The target is a TetR family transcriptional regulator: MEHRISHDNMDDLLKQLEEDYINALNNNQCENVEDFIEQFLFDSWDYNDRNIDMIKSVMSRYTQGEVYQTTFAGAFNEMVDHLQSKLSKLDKDNKYPMIHHNLGASILVAFVDGLVVQYYTGIYSVEDLREKTPQFKKTILAALCTDSLNE

The starting design is a 94-residue minibinder: NKLEELEKADEILEMLLEALADIDDDDEEKFEEIKDALIDILKELAKGSEGGDFYKALASAVEKAKSPEELIIFLEPFLGFLRFQMILYKADNQ

The site is mostly helical. Binder helix 3 lies against target Met98, Ile107 and the stretch from Ala142 to Leu149, while helix 4 runs from target Lys138 past Phe111 and Gln118 to Tyr62 and Phe72. All structures and binding outcomes here come from computational prediction, not from measurement. Each candidate is built from and compared with the reference, the best design so far.

Phe84, in binder helix 4, rests against target Met59, Phe72, Asp113 and Val117. What does F84L do?

Prediction: The substitution is computed to be favorable and is carried forward. Leu84 keeps Met59 and Asp113 but gives up Phe72 and Val117. A smaller hydrophobic side chain may fit more comfortably, despite reaching less of the target.

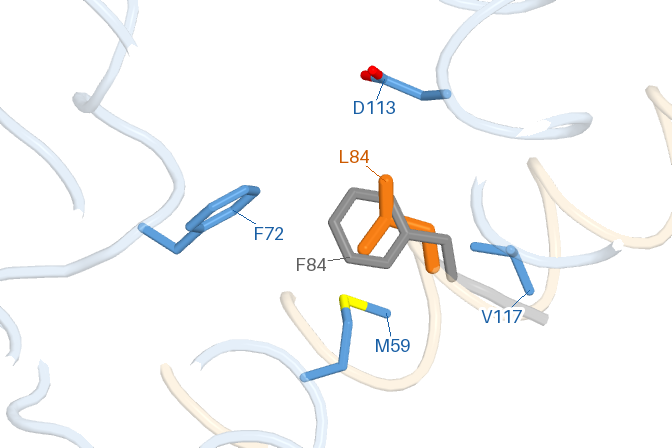
F84L beside target Met59, Phe72, Asp113 and Val117, with the old side chain gray, the new one orange and target residues blue. Throughout, dashed lines are the polar contacts of just the one model drawn; some don't hold up in repeat predictions, and the text doesn't count them.

In binder helix 3, Phe54 contacts target Ile107 and Ala110, and Ser60 contacts target Thr146. How do F54L and S60K fare together?

Prediction: This candidate is expected to be a stronger binder, and both substitutions join the reference. Leu54 sits against Ser106 and Ile107, while Lys60 retains Thr146 and hydrogen-bonds to the backbone of target Asn150. Binder Asp53 gains target Leu103, although binder Ala57 loses Thr146. Leucine's fit or lysine's reach could explain the gain; neither is tested alone.

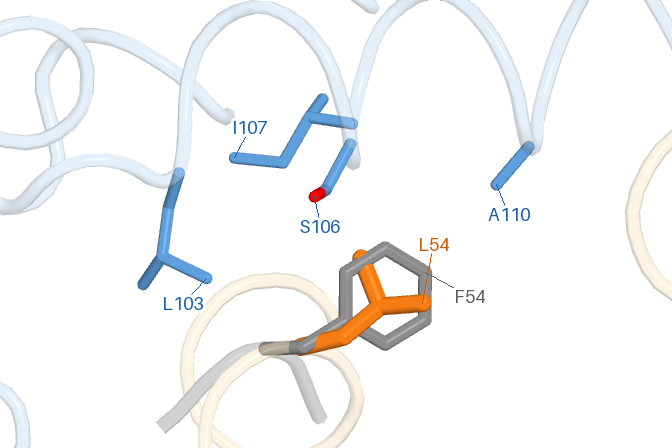
F54L with target Leu103, Ser106, Ile107 and Ala110.

Binder Lys56, also in helix 3, leans on target Leu149, and Lys60 engages target Thr146 and Asn150. What follows from K56I with K60H?

Prediction: The computed outcome is essentially unchanged, so the reference stays. Ile56 touches Leu149 and target Glu151; His60 keeps Thr146 and hydrogen-bonds to Glu151 instead of Asn150. Binder Lys43 gains a salt bridge to Glu151, while binder Lys64 loses its bond to target Ala142. These exchanges may cancel out.

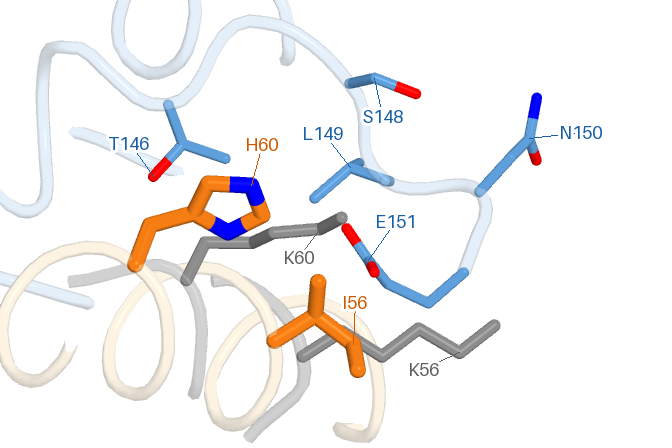
K56I and K60H near target Thr146, Leu149, Asn150 and Glu151.

Phe78, in binder helix 4, has no lasting contact with the target. What is the effect of F78Y?

Prediction: A large predicted loss results, with no reliable placement of the binder. Interface contacts do not explain it. The added hydroxyl might disrupt the binder's own packing.

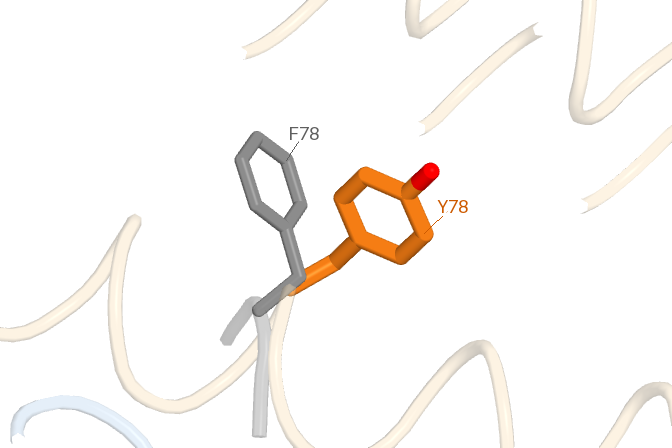
F78Y, with no target residue near enough to draw.

Binder Leu58, in helix 3, makes no persistent target contact, and Leu79, in helix 4, only grazes target Gln118. How does the pair L58K and L79I perform?

Prediction: The pair is computed to be strongly unfavorable, and the binding arrangement becomes uncertain. A charge in a hydrophobic setting could be costly, as could a beta-branched residue within a helix, but their effects cannot be separated.

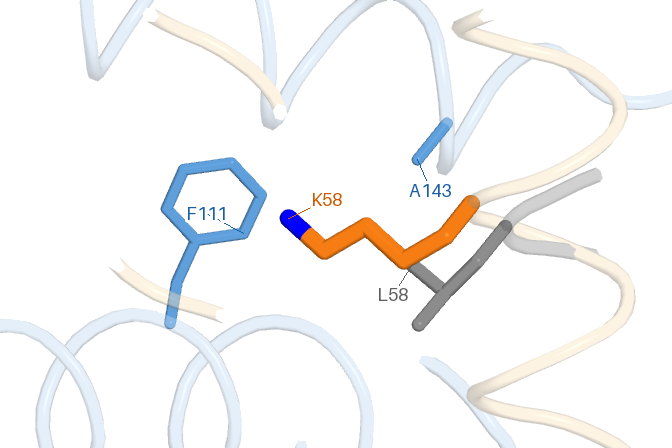
L58K laid onto the reference pose, with target Phe111 and Ala143.

Glu76, in binder helix 4, hydrogen-bonds through its backbone to target Gln118, and both bonds to and lies against target Tyr124. What happens with E76S?

Prediction: The candidate is expected to be a much weaker binder and has no dependable modelled position. Serine is probably too short to reach Tyr124, and it supports a helix less well than glutamate.

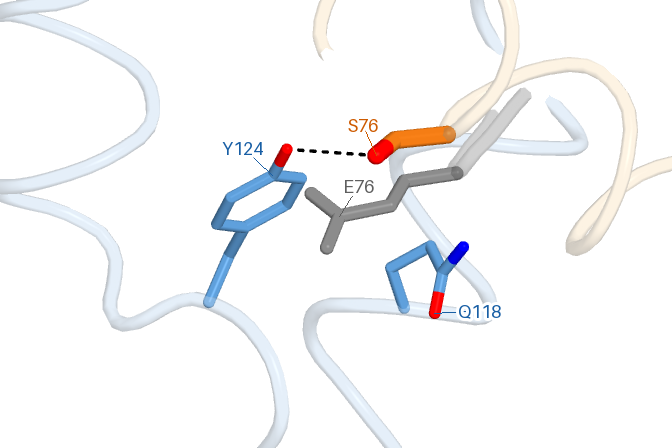
E76S with target Gln118 and Tyr124.

Binder Asn93 lies in a terminal loop, without sustained target contact. What does N93H bring?

Prediction: The substitution is computed to be neutral and is not kept. His93 also stays off the target, probably leaving the interface undisturbed.

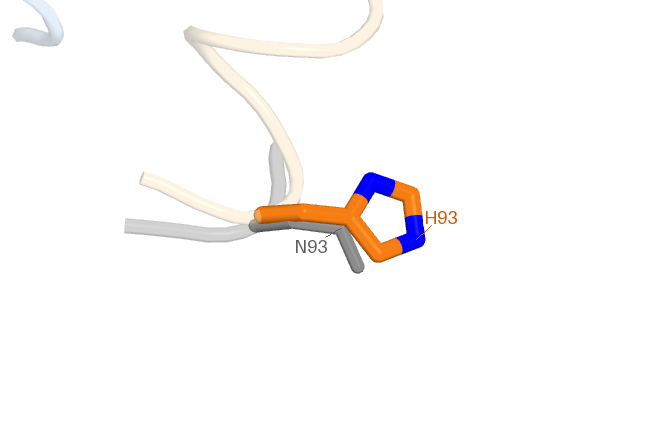
N93H, with no target residue within drawing range.

Binder Glu76 engages target Gln118 and Tyr124, while Phe78 has no regular target partner. What comes of combining E76S and F78Y?

Prediction: The combination gives a large predicted loss, as each substitution does alone. The binder shifts, Ser76 touches target Leu115 instead, and Tyr78 finds no partner. Binder Pro77 trades target Leu115 and Phe136 for Ala110, which binder Phe81 loses. Helix 4 appears to have slipped from its seat.

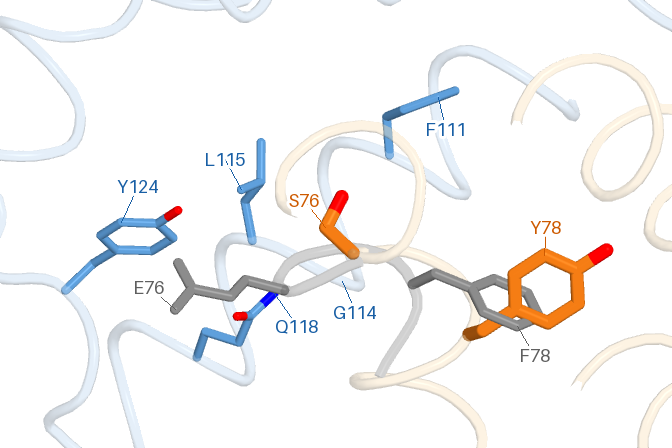
E76S and F78Y near target Phe111, Leu115, Gln118 and Tyr124.

Gly80, in binder helix 4, lightly brushes target Gly114, Val117 and Gln118. How does G80N compare?

Prediction: Computed binding is far less favorable, and no trustworthy arrangement emerges. Glycine likely lets the helices approach closely, leaving too little room for asparagine.

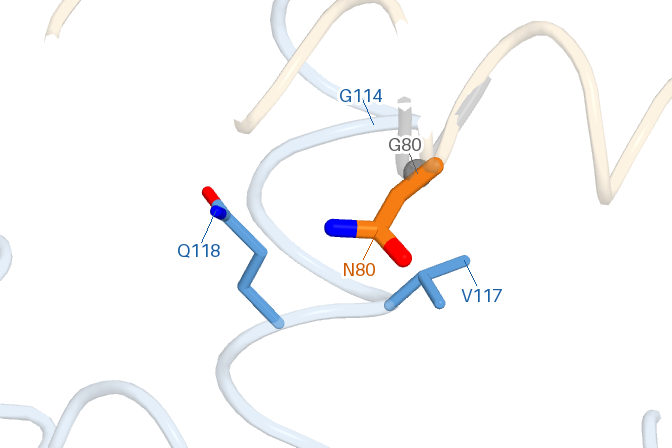
G80N facing target Gly114, Val117 and Gln118.

Late in helix 4, binder Leu88 nestles against target Tyr62, Gln69 and Phe72, whereas Phe78 lacks stable target contacts. What do F78Y and L88I do together?

Prediction: A much weaker binder is expected. Neither new residue holds a target contact, and binder Lys60 loses its bond to target Asn150. Since F78Y is strongly unfavorable alone, it could account for this result.

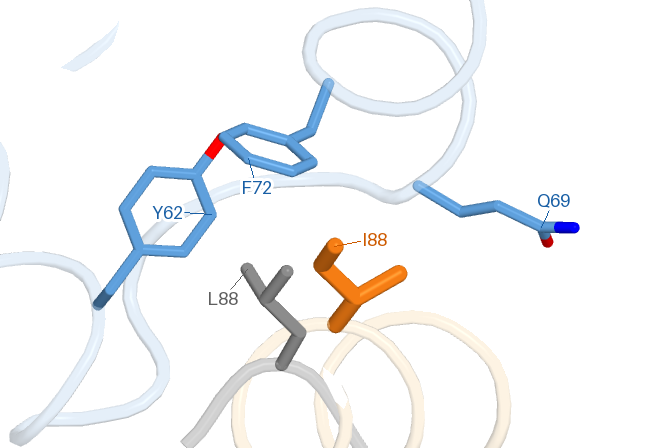
L88I with target Tyr62, Gln69 and Phe72.

Binder Ala57, in helix 3, touches target Met98, and Glu76 engages target Gln118 and Tyr124. Where do A57V and E76Q leave the design?

Prediction: There is little predicted change, and the reference stands. Val57 adds target Ile107 and Ala143. Gln76 still lies against Tyr124 and keeps its backbone bond, but its other hydrogen bond moves to Gln118. Binder Lys56 loses target Leu149, and binder Pro77 loses target Phe136. Set beside E76S, this suggests that length matters more than charge at position 76.

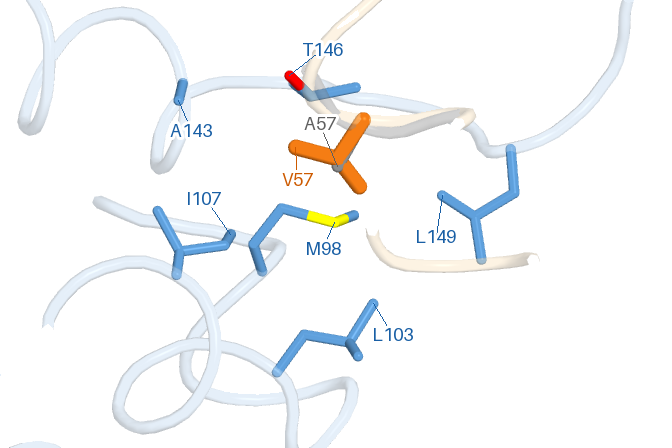
A57V among target Met98, Ile107 and Ala143.

Binder Leu54 rests on target Ser106 and Ile107, while Leu58, a helical turn away, has no firm target contact. What is the result of L54Y with L58Y?

Prediction: These substitutions are computed to be highly unfavorable. Tyr54 hydrogen-bonds to Ser106 but loses Ile107, and Tyr58 merely skims Ile107 and target Phe111. Binder Lys64 loses target Ala142, and binder Phe74 loses Phe111. The bulky, partly polar rings may push neighboring contacts apart, though either could be responsible.

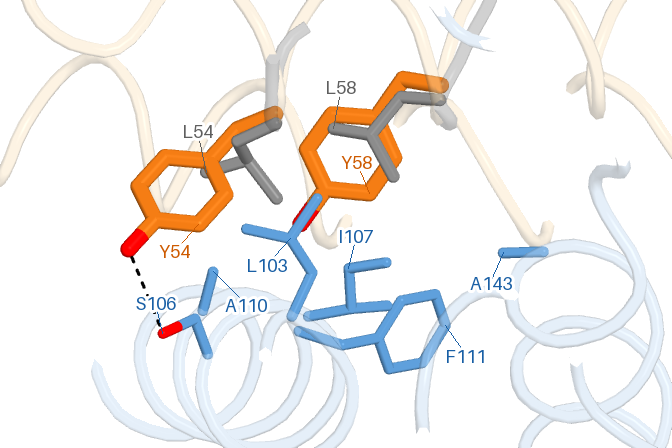
L54Y and L58Y near target Ser106, Ile107, Ala110 and Phe111.

Binder Leu88 contacts target Tyr62, Gln69 and Phe72. What does L88I do by itself?

Prediction: Expected binding is about level, so the substitution is not adopted. Ile88 keeps Phe72 and picks up target Ala73 in place of the others, and binder Lys43 forms a salt bridge with target Glu151. Either hydrophobic shape seems acceptable, pointing to F78Y as the main cause of the earlier pair's loss.

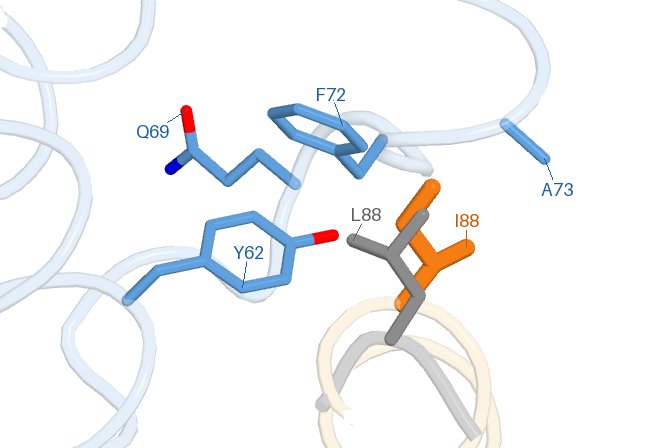
L88I beside target Tyr62, Gln69, Phe72 and Ala73.

Ala61, in binder helix 3, meets target Ala143, and Ile73, in helix 4, meets target Gln135 and Phe136. How do A61I and I73V turn out?

Prediction: The predicted loss is large. Both positions keep their partners, but binder Lys60 and Lys64 lose their hydrogen bonds to the target backbone, and binder Glu70 loses its salt bridge to target Lys138. Isoleucine may wedge helix 3 away, although the shorter Val73 could also contribute.

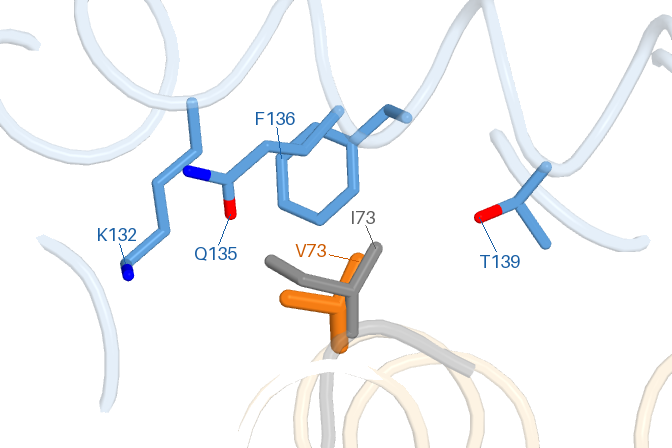
I73V with target Lys132, Gln135, Phe136 and Thr139.

Binder Ala61 sits against the methyl group of target Ala143. What does A61E do?

Prediction: The candidate is expected to bind far more weakly and cannot be placed with confidence. Glutamate brings bulk and charge to a snug, nonpolar contact. Together with the Ile61 candidate, this suggests that space is limited here.

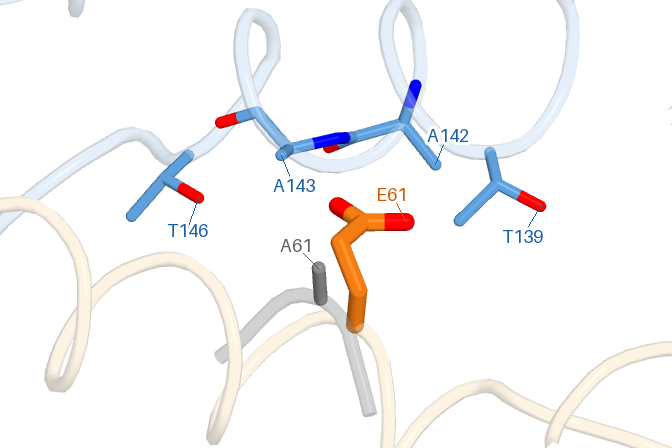
A61E laid onto the reference pose, with target Thr139, Ala142, Ala143 and Thr146.

The best design overall carries F54L, S60K and F84L. It has a confidently modelled interface and is expected to be a much stronger binder than the start: NKLEELEKADEILEMLLEALADIDDDDEEKFEEIKDALIDILKELAKGSEGGDLYKALAKAVEKAKSPEELIIFLEPFLGFLRLQMILYKADNQ

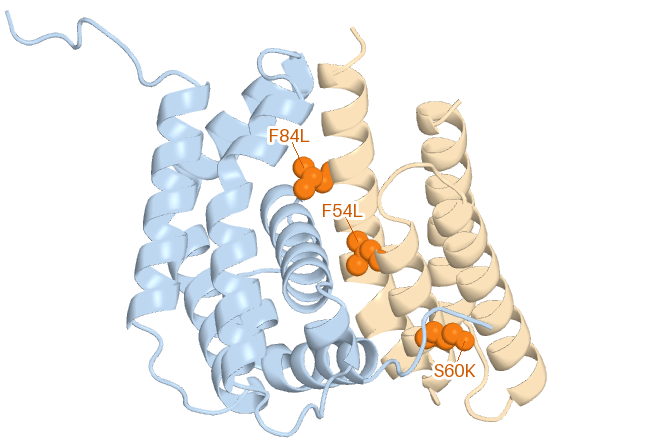
The final complex, with the target pale blue, the binder pale orange and side chains that differ from the start as orange spheres.

The predictions favor a hydrophobic binder face with polar contacts around it. Binder Phe74 and Pro77 cover target Phe111, flanked by binder Ile73 and Phe81. Leucine is preferred to phenylalanine at binder position 84, and position 88 accepts leucine or isoleucine against target Phe72. Leu54 and Lys60 are favored as a pair, though histidine at 60 is tolerated alongside Ile56. Binder position 76 appears to need a long polar side chain against target Tyr124. Binder Lys64 bonds to the backbone of target Ala142 and binder Glu70 pairs with target Lys138, although neither is tested directly.

The predictions also favor keeping binder Ala61 and Gly80 small and retaining Phe78, despite its lack of target contacts. Serine at 76 and tyrosine at 78 are best avoided, as, less certainly, are lysine at 58 and tyrosines at 54 and 58, which appear only in combinations.